User: What surface does this nanobody cover on its target, a ubiquitin-like domain-containing protein from Bangiophyceae?

Target: MIDVICDDRLGVKLRVRCNPDDTIADLKKLIAAQTGTRAEKLRIQKFYTVYKDHIMLSDYEIKHGTEVEIYYD

Starting nanobody: QVQLQESGGGLVQAGSSLRLACAATGSIYSPSIMGWYRQAPGKQRGMVAIISLFGITRYADSVKGRFTISRDNAKNTVYLQMNSLKPEDTATYYCHAANLEVTRSGVIRYDYWGQGTQVTVSS

Reply: It covers a strand around target K13, L14 and R15, and the neighbouring helix ending at Q34 and T35. Every structure and binding outcome here is computed, with nothing measured in an assay. Numbering runs sequentially along each chain, without an antibody scheme. Each step mutates the parent, the best nanobody so far.

User: Is binding tighter or looser after S32Y?

Reply: Looser, by prediction. In CDR1, S32 hydrogen-bonds to the backbone of target Q34. With tyrosine the complex cannot be modelled reliably; perhaps the ring is too long to preserve that close approach.

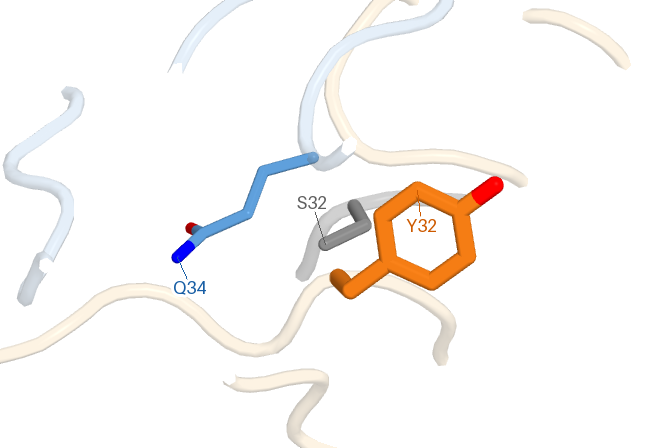
S32Y beside target Q34, with the old side chain gray, the new one orange and target residues blue. Dashes in these pictures mark polar contacts in a single prediction; the text goes by what most predictions agree on, which may be fewer bonds.

User: Would you keep or drop a variant with Y29L, S30N and L100F?

Reply: Drop it; predicted binding suffers. The parent's Y29 lies against target I5, K13, L14 and R15, its S30 hydrogen-bonds to the backbone of target G11 and K13, and its L100 meets target Q34. The variant's placement is uncertain, and no single mutation can be blamed.

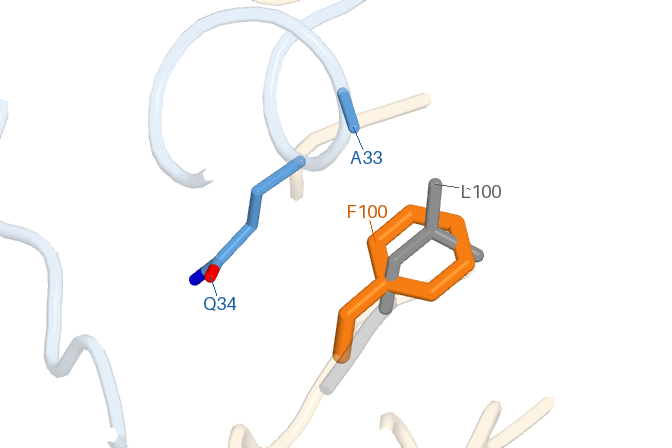
L100F, laid onto the parent's pose, with target A33 and Q34.

User: What happens with S30A?

Reply: Modelled binding gets weaker, and no dependable pose emerges. Alanine could still pair its backbone with target K13, but it lacks a hydroxyl, which suggests that the serine's side-chain hydrogen bonds help anchor CDR1.

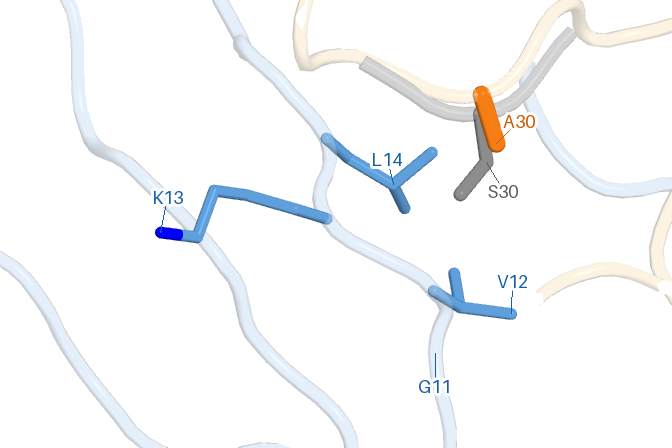
S30A with target G11, V12, K13 and L14.

User: Would swapping the parent for an L53K, F54L and R104P variant improve our hit?

Reply: No, a setback is predicted. In CDR2, L53 and F54 cover a largely nonpolar patch around target V12 and T35, while R104 in CDR3 forms a salt bridge with target D22. Burying a charge, shrinking a ring or stiffening CDR3 could each hurt, but the model is too uncertain to say which.

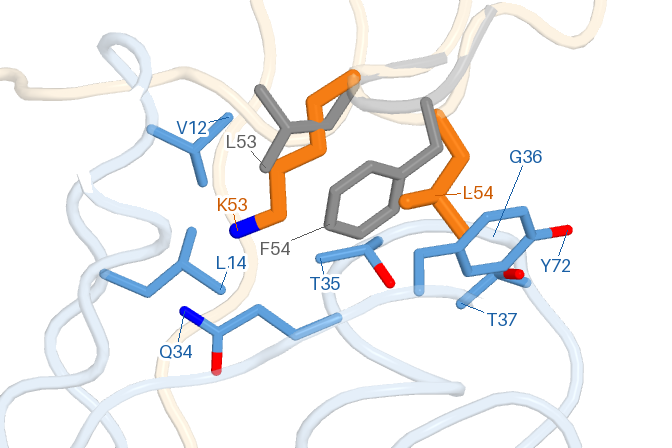
F54L and L53K, laid onto the parent's pose, near target V12, L14, T35 and Y72.

User: Should I expect L53G to boost binding?

Reply: No, expect a decline. The leucine rests against target V12, L14 and T35. Glycine leaves the pose unresolved, probably because it removes that hydrophobic cover and loosens the loop.

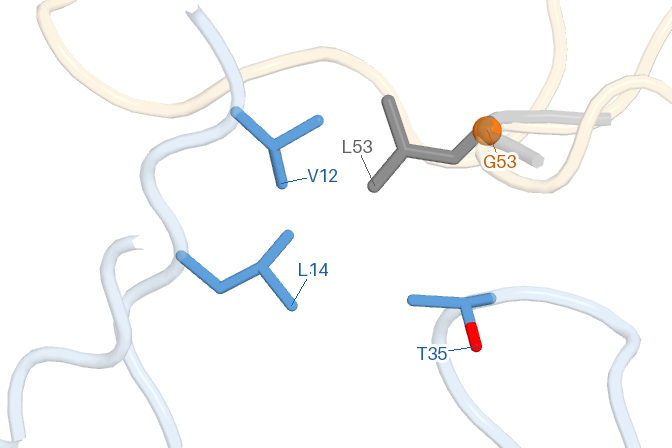
L53G, laid onto the parent's pose, with target V12, L14 and T35.

User: Tighter or looser after S32V, L53I and R104K?

Reply: Neither, really, in the prediction. The nanobody's V32 trades a hydrogen bond for packing against target Q34 and T35, and I53 keeps the leucine's partners. Its K104 only grazes target N19, and the salt bridges to target D22 and, from binder E101, to target R15 disappear. Gains and losses may cancel, so the starting design remains the parent.

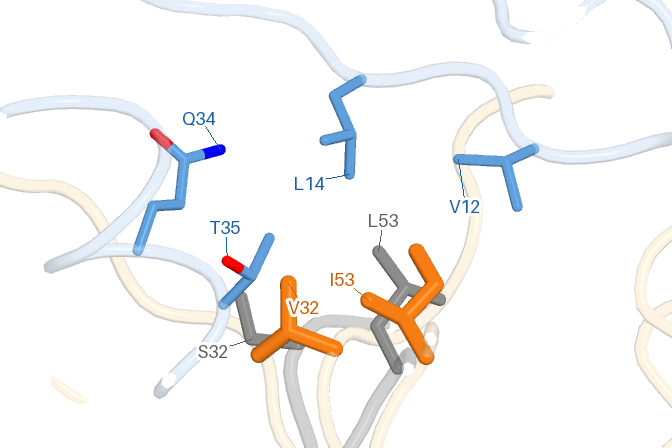
L53I and S32V with target V12, L14, Q34 and T35.

User: Keep or drop Y29Q?

Reply: Drop it; computed binding suffers. The tyrosine spreads across target I5 and the K13 to R15 stretch. Glutamine gives no trustworthy pose, plausibly because a flexible amide cannot replace a broad ring against those side chains' nonpolar parts.

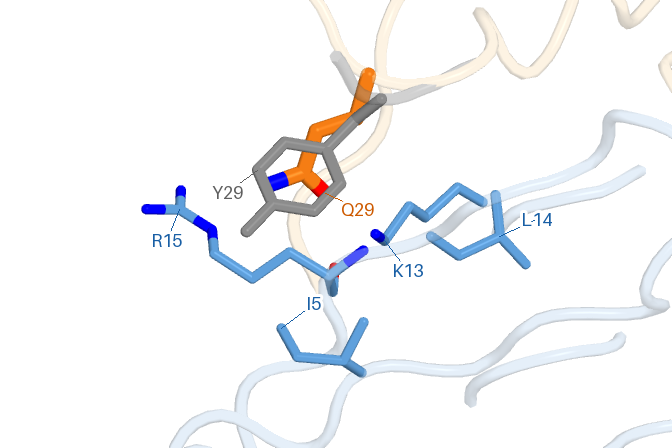
Y29Q, laid onto the parent's pose, with target I5, K13, L14 and R15.

User: What if we go with S32T?

Reply: Predicted binding weakens, and the docking becomes uncertain. Threonine retains a hydroxyl, but its methyl might disturb the hydrogen bond to the backbone of target Q34. Since similarly branched valine is tolerated alongside other mutations, that explanation is tentative.

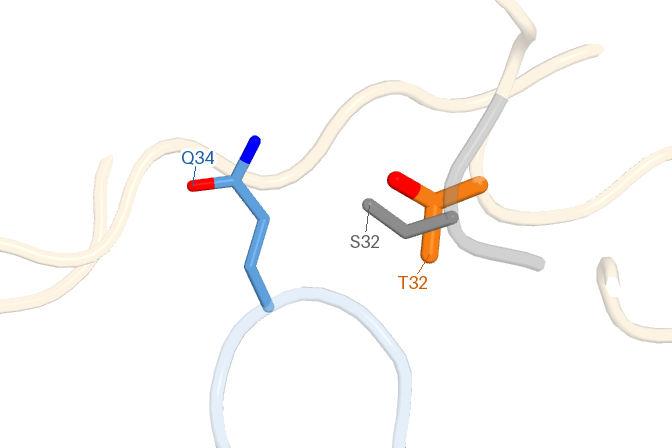
S32T beside target Q34.

User: Would swapping in L53V improve our hit?

Reply: Yes, a predicted improvement, and this becomes the parent. Valine keeps target V12 and T35 but lets go of L14, while binder S30 loses its hydrogen bond to target G11. Those losses don't explain the gain; a compact hydrophobic side chain may simply fit better.

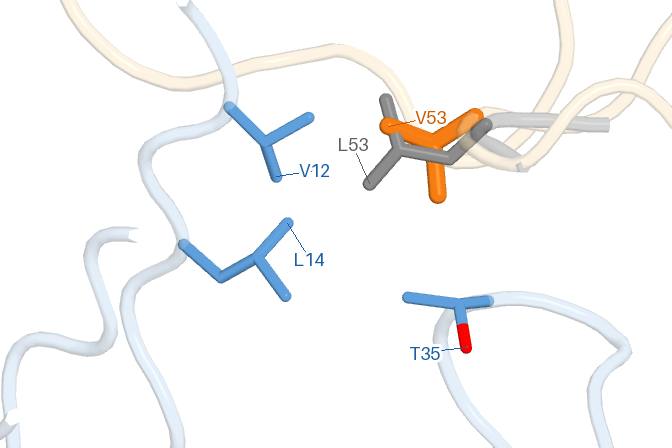
L53V with target V12, L14 and T35.

User: Should I expect a boost from R104F?

Reply: Yes, a boost is predicted, and the mutation is carried forward. In this parent, the arginine touches target N19 and forms salt bridges with target D21 and D22. Phenylalanine instead settles against D26 and L30 on the target's helix. Covering that leucine may be worth more than charge pairs that compete with water.

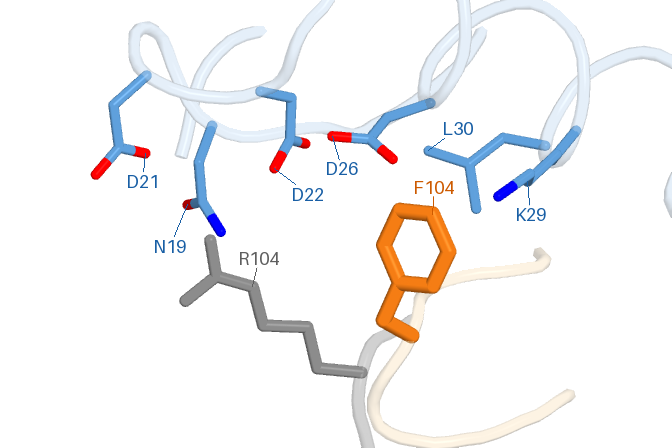
R104F with target N19, D21, D22, D26 and L30.

User: Tighter or looser after V53L, F104R and S105T?

Reply: Far looser, as modelled. The nanobody's L53 regains target L14, and its S30 regains target G11. Its R104 leaves the helix for target D22, and its T103 loses target M1. Binder position 105 makes no lasting contact either way. Undoing both earlier gains probably explains much of the fall, though the threonine's effect isn't isolated.

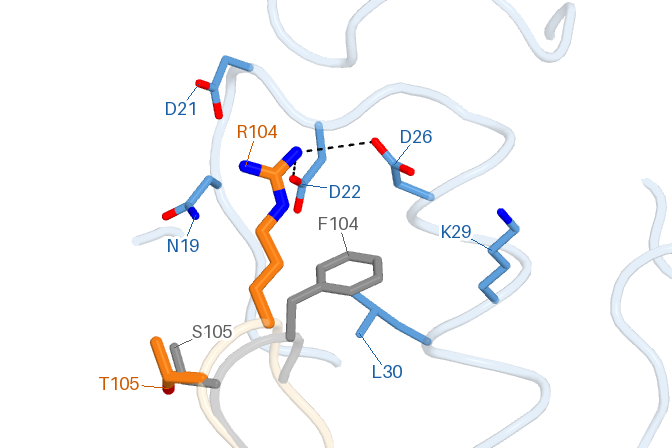
F104R and S105T with target D22, D26 and L30.

User: Keep or drop Y29F, S52W and F54Y together?

Reply: Keep them; predicted binding improves greatly, making this the parent. Binder F29 holds the tyrosine's partners, so that hydroxyl looks dispensable. Where binder S52 only brushes target T35, tryptophan lies against both T35 and G36. Binder Y54 retains target V12, T35, T37 and Y72 and adds a hydrogen bond to target D8.

Elsewhere, binder S30 gains target V12, while binder N73 and L100 lose their packing against target G11 and Q34, respectively. The added surface and hydrogen bond are plausible contributors, but the credit belongs to the set.

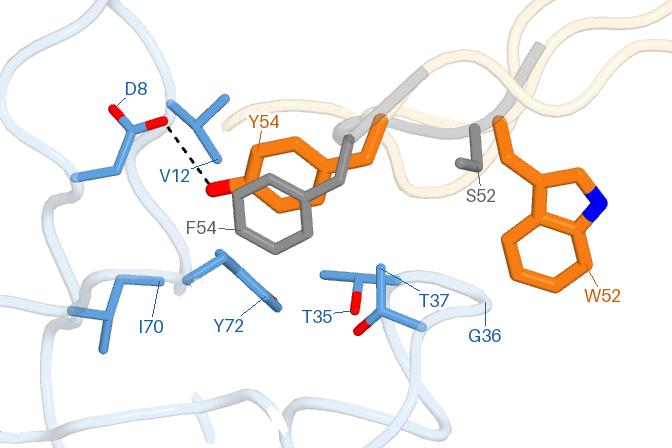
F54Y and S52W with target D8, V12, T35, G36, T37 and Y72.

User: What happens with V53I?

Reply: Computed binding gets weaker. Isoleucine touches target V12 and T35 just as valine does, so the contacts offer no explanation. The extra carbon may be awkward to accommodate, consistent with valine also outperforming leucine.

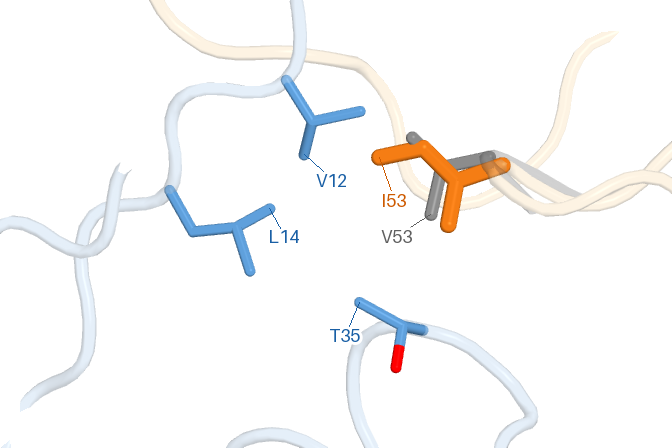
V53I with target V12, L14 and T35.

User: Would an I28W, V53S and F104H variant improve on the parent?

Reply: No, the prediction is a large setback, with no credible pose. The parent's I28 leans on target K13, its V53 on target V12 and T35, and its F104 on target D26 and L30. Making two hydrophobic contacts polar while enlarging another could hurt in several ways.

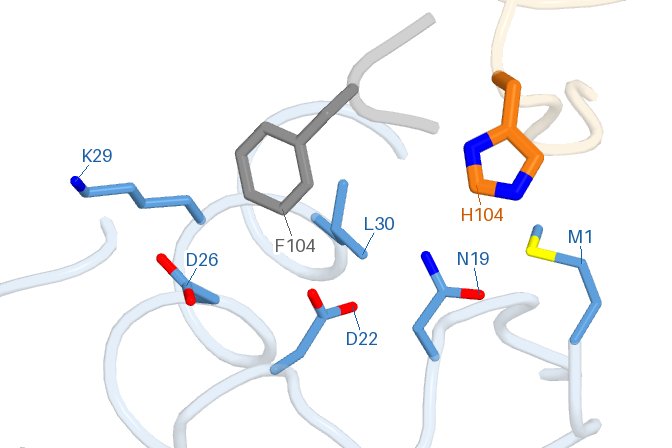
F104H, laid onto the parent's pose, with target D26, K29 and L30.

User: Should I expect Y54V, I56F and L100I to boost binding?

Reply: No, expect a steep decline. Binder V54 keeps target T35, T37 and Y72 but loses V12 and the D8 hydrogen bond. Binder F56 firms up a faint contact with target G36, and binder I100 gains a backbone hydrogen bond to target Q34. The salt bridge from binder E101, which in this parent reaches target R17, disappears. The gains apparently cannot offset the losses.

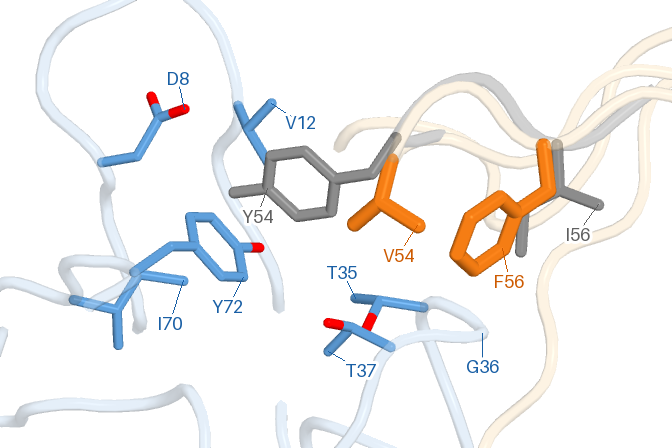
Y54V and I56F with target D8, V12, T35, G36 and Y72.

User: Tighter or looser after S32Y on the current parent?

Reply: Far looser, by prediction. Tyrosine replaces the hydrogen bond to target Q34 with packing against Q34 and T35, while binder W52 loses target T35 and G36. The two rings may compete for the helix end, although tyrosine also fares poorly without the tryptophan.

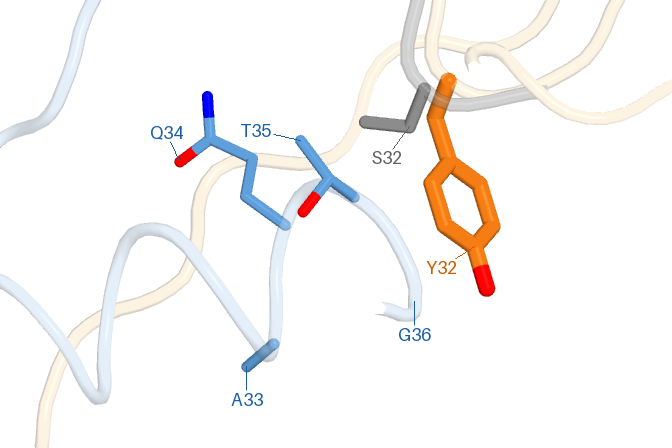
S32Y with target A33, Q34, T35 and G36.

User: Keep or drop S30D, E101G and F104A?

Reply: Drop them; modelled binding suffers badly, and the pose is in doubt. The mutations remove binder E101's salt bridge with target R17 and binder F104's ring against the helix. At binder position 30, aspartate cannot donate the serine's side-chain hydrogen bond to the backbone of target K13. Their separate costs are unknown.

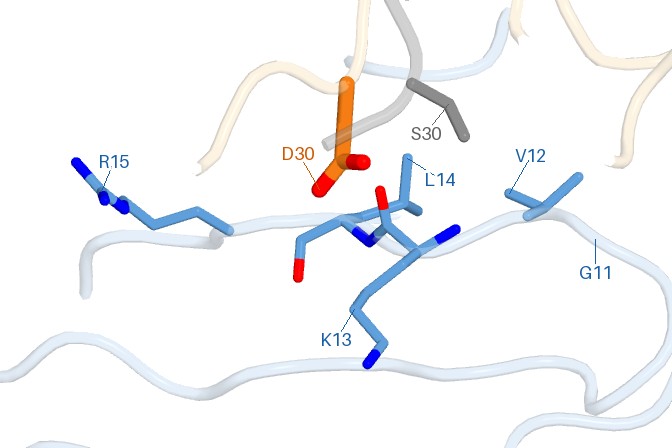
S30D, laid onto the parent's pose, with target G11 through R15.

User: Which design comes out best overall?

Reply: The one carrying Y29F, S52W, L53V, F54Y and R104F. It is predicted to bind far better than the start, with a confidently modelled interface.

Final nanobody: QVQLQESGGGLVQAGSSLRLACAATGSIFSPSIMGWYRQAPGKQRGMVAIIWVYGITRYADSVKGRFTISRDNAKNTVYLQMNSLKPEDTATYYCHAANLEVTFSGVIRYDYWGQGTQVTVSS

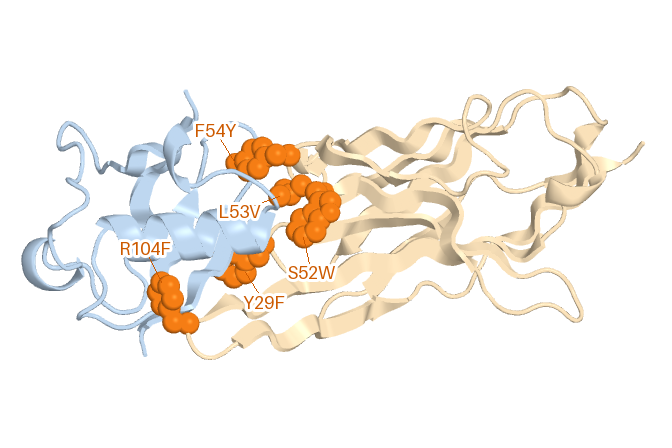
The final complex, with the target pale blue, the binder pale orange and side chains that differ from the start as orange spheres.

User: What does this target want from a binder?

Reply: Along the target's strand, the predictions favor an aromatic ring at binder position 29 and serine at 30, bonded to the backbone of target K13. At the helix end, they favor a small serine at binder 32, reaching the backbone of target Q34.

Around target V12 and T35, they favor compact valine at binder 53, flanked by tryptophan at 52 and a tyrosine at 54 that reaches target D8, though those rings only succeed as part of a set. In CDR3, phenylalanine at 104 against target L30 is preferred over arginine, and the best design retains E101 paired with target R17.

The predictions argue against glutamine at binder 29, alanine at 30, tyrosine or threonine at 32, and either removing or enlarging the valine side chain at 53.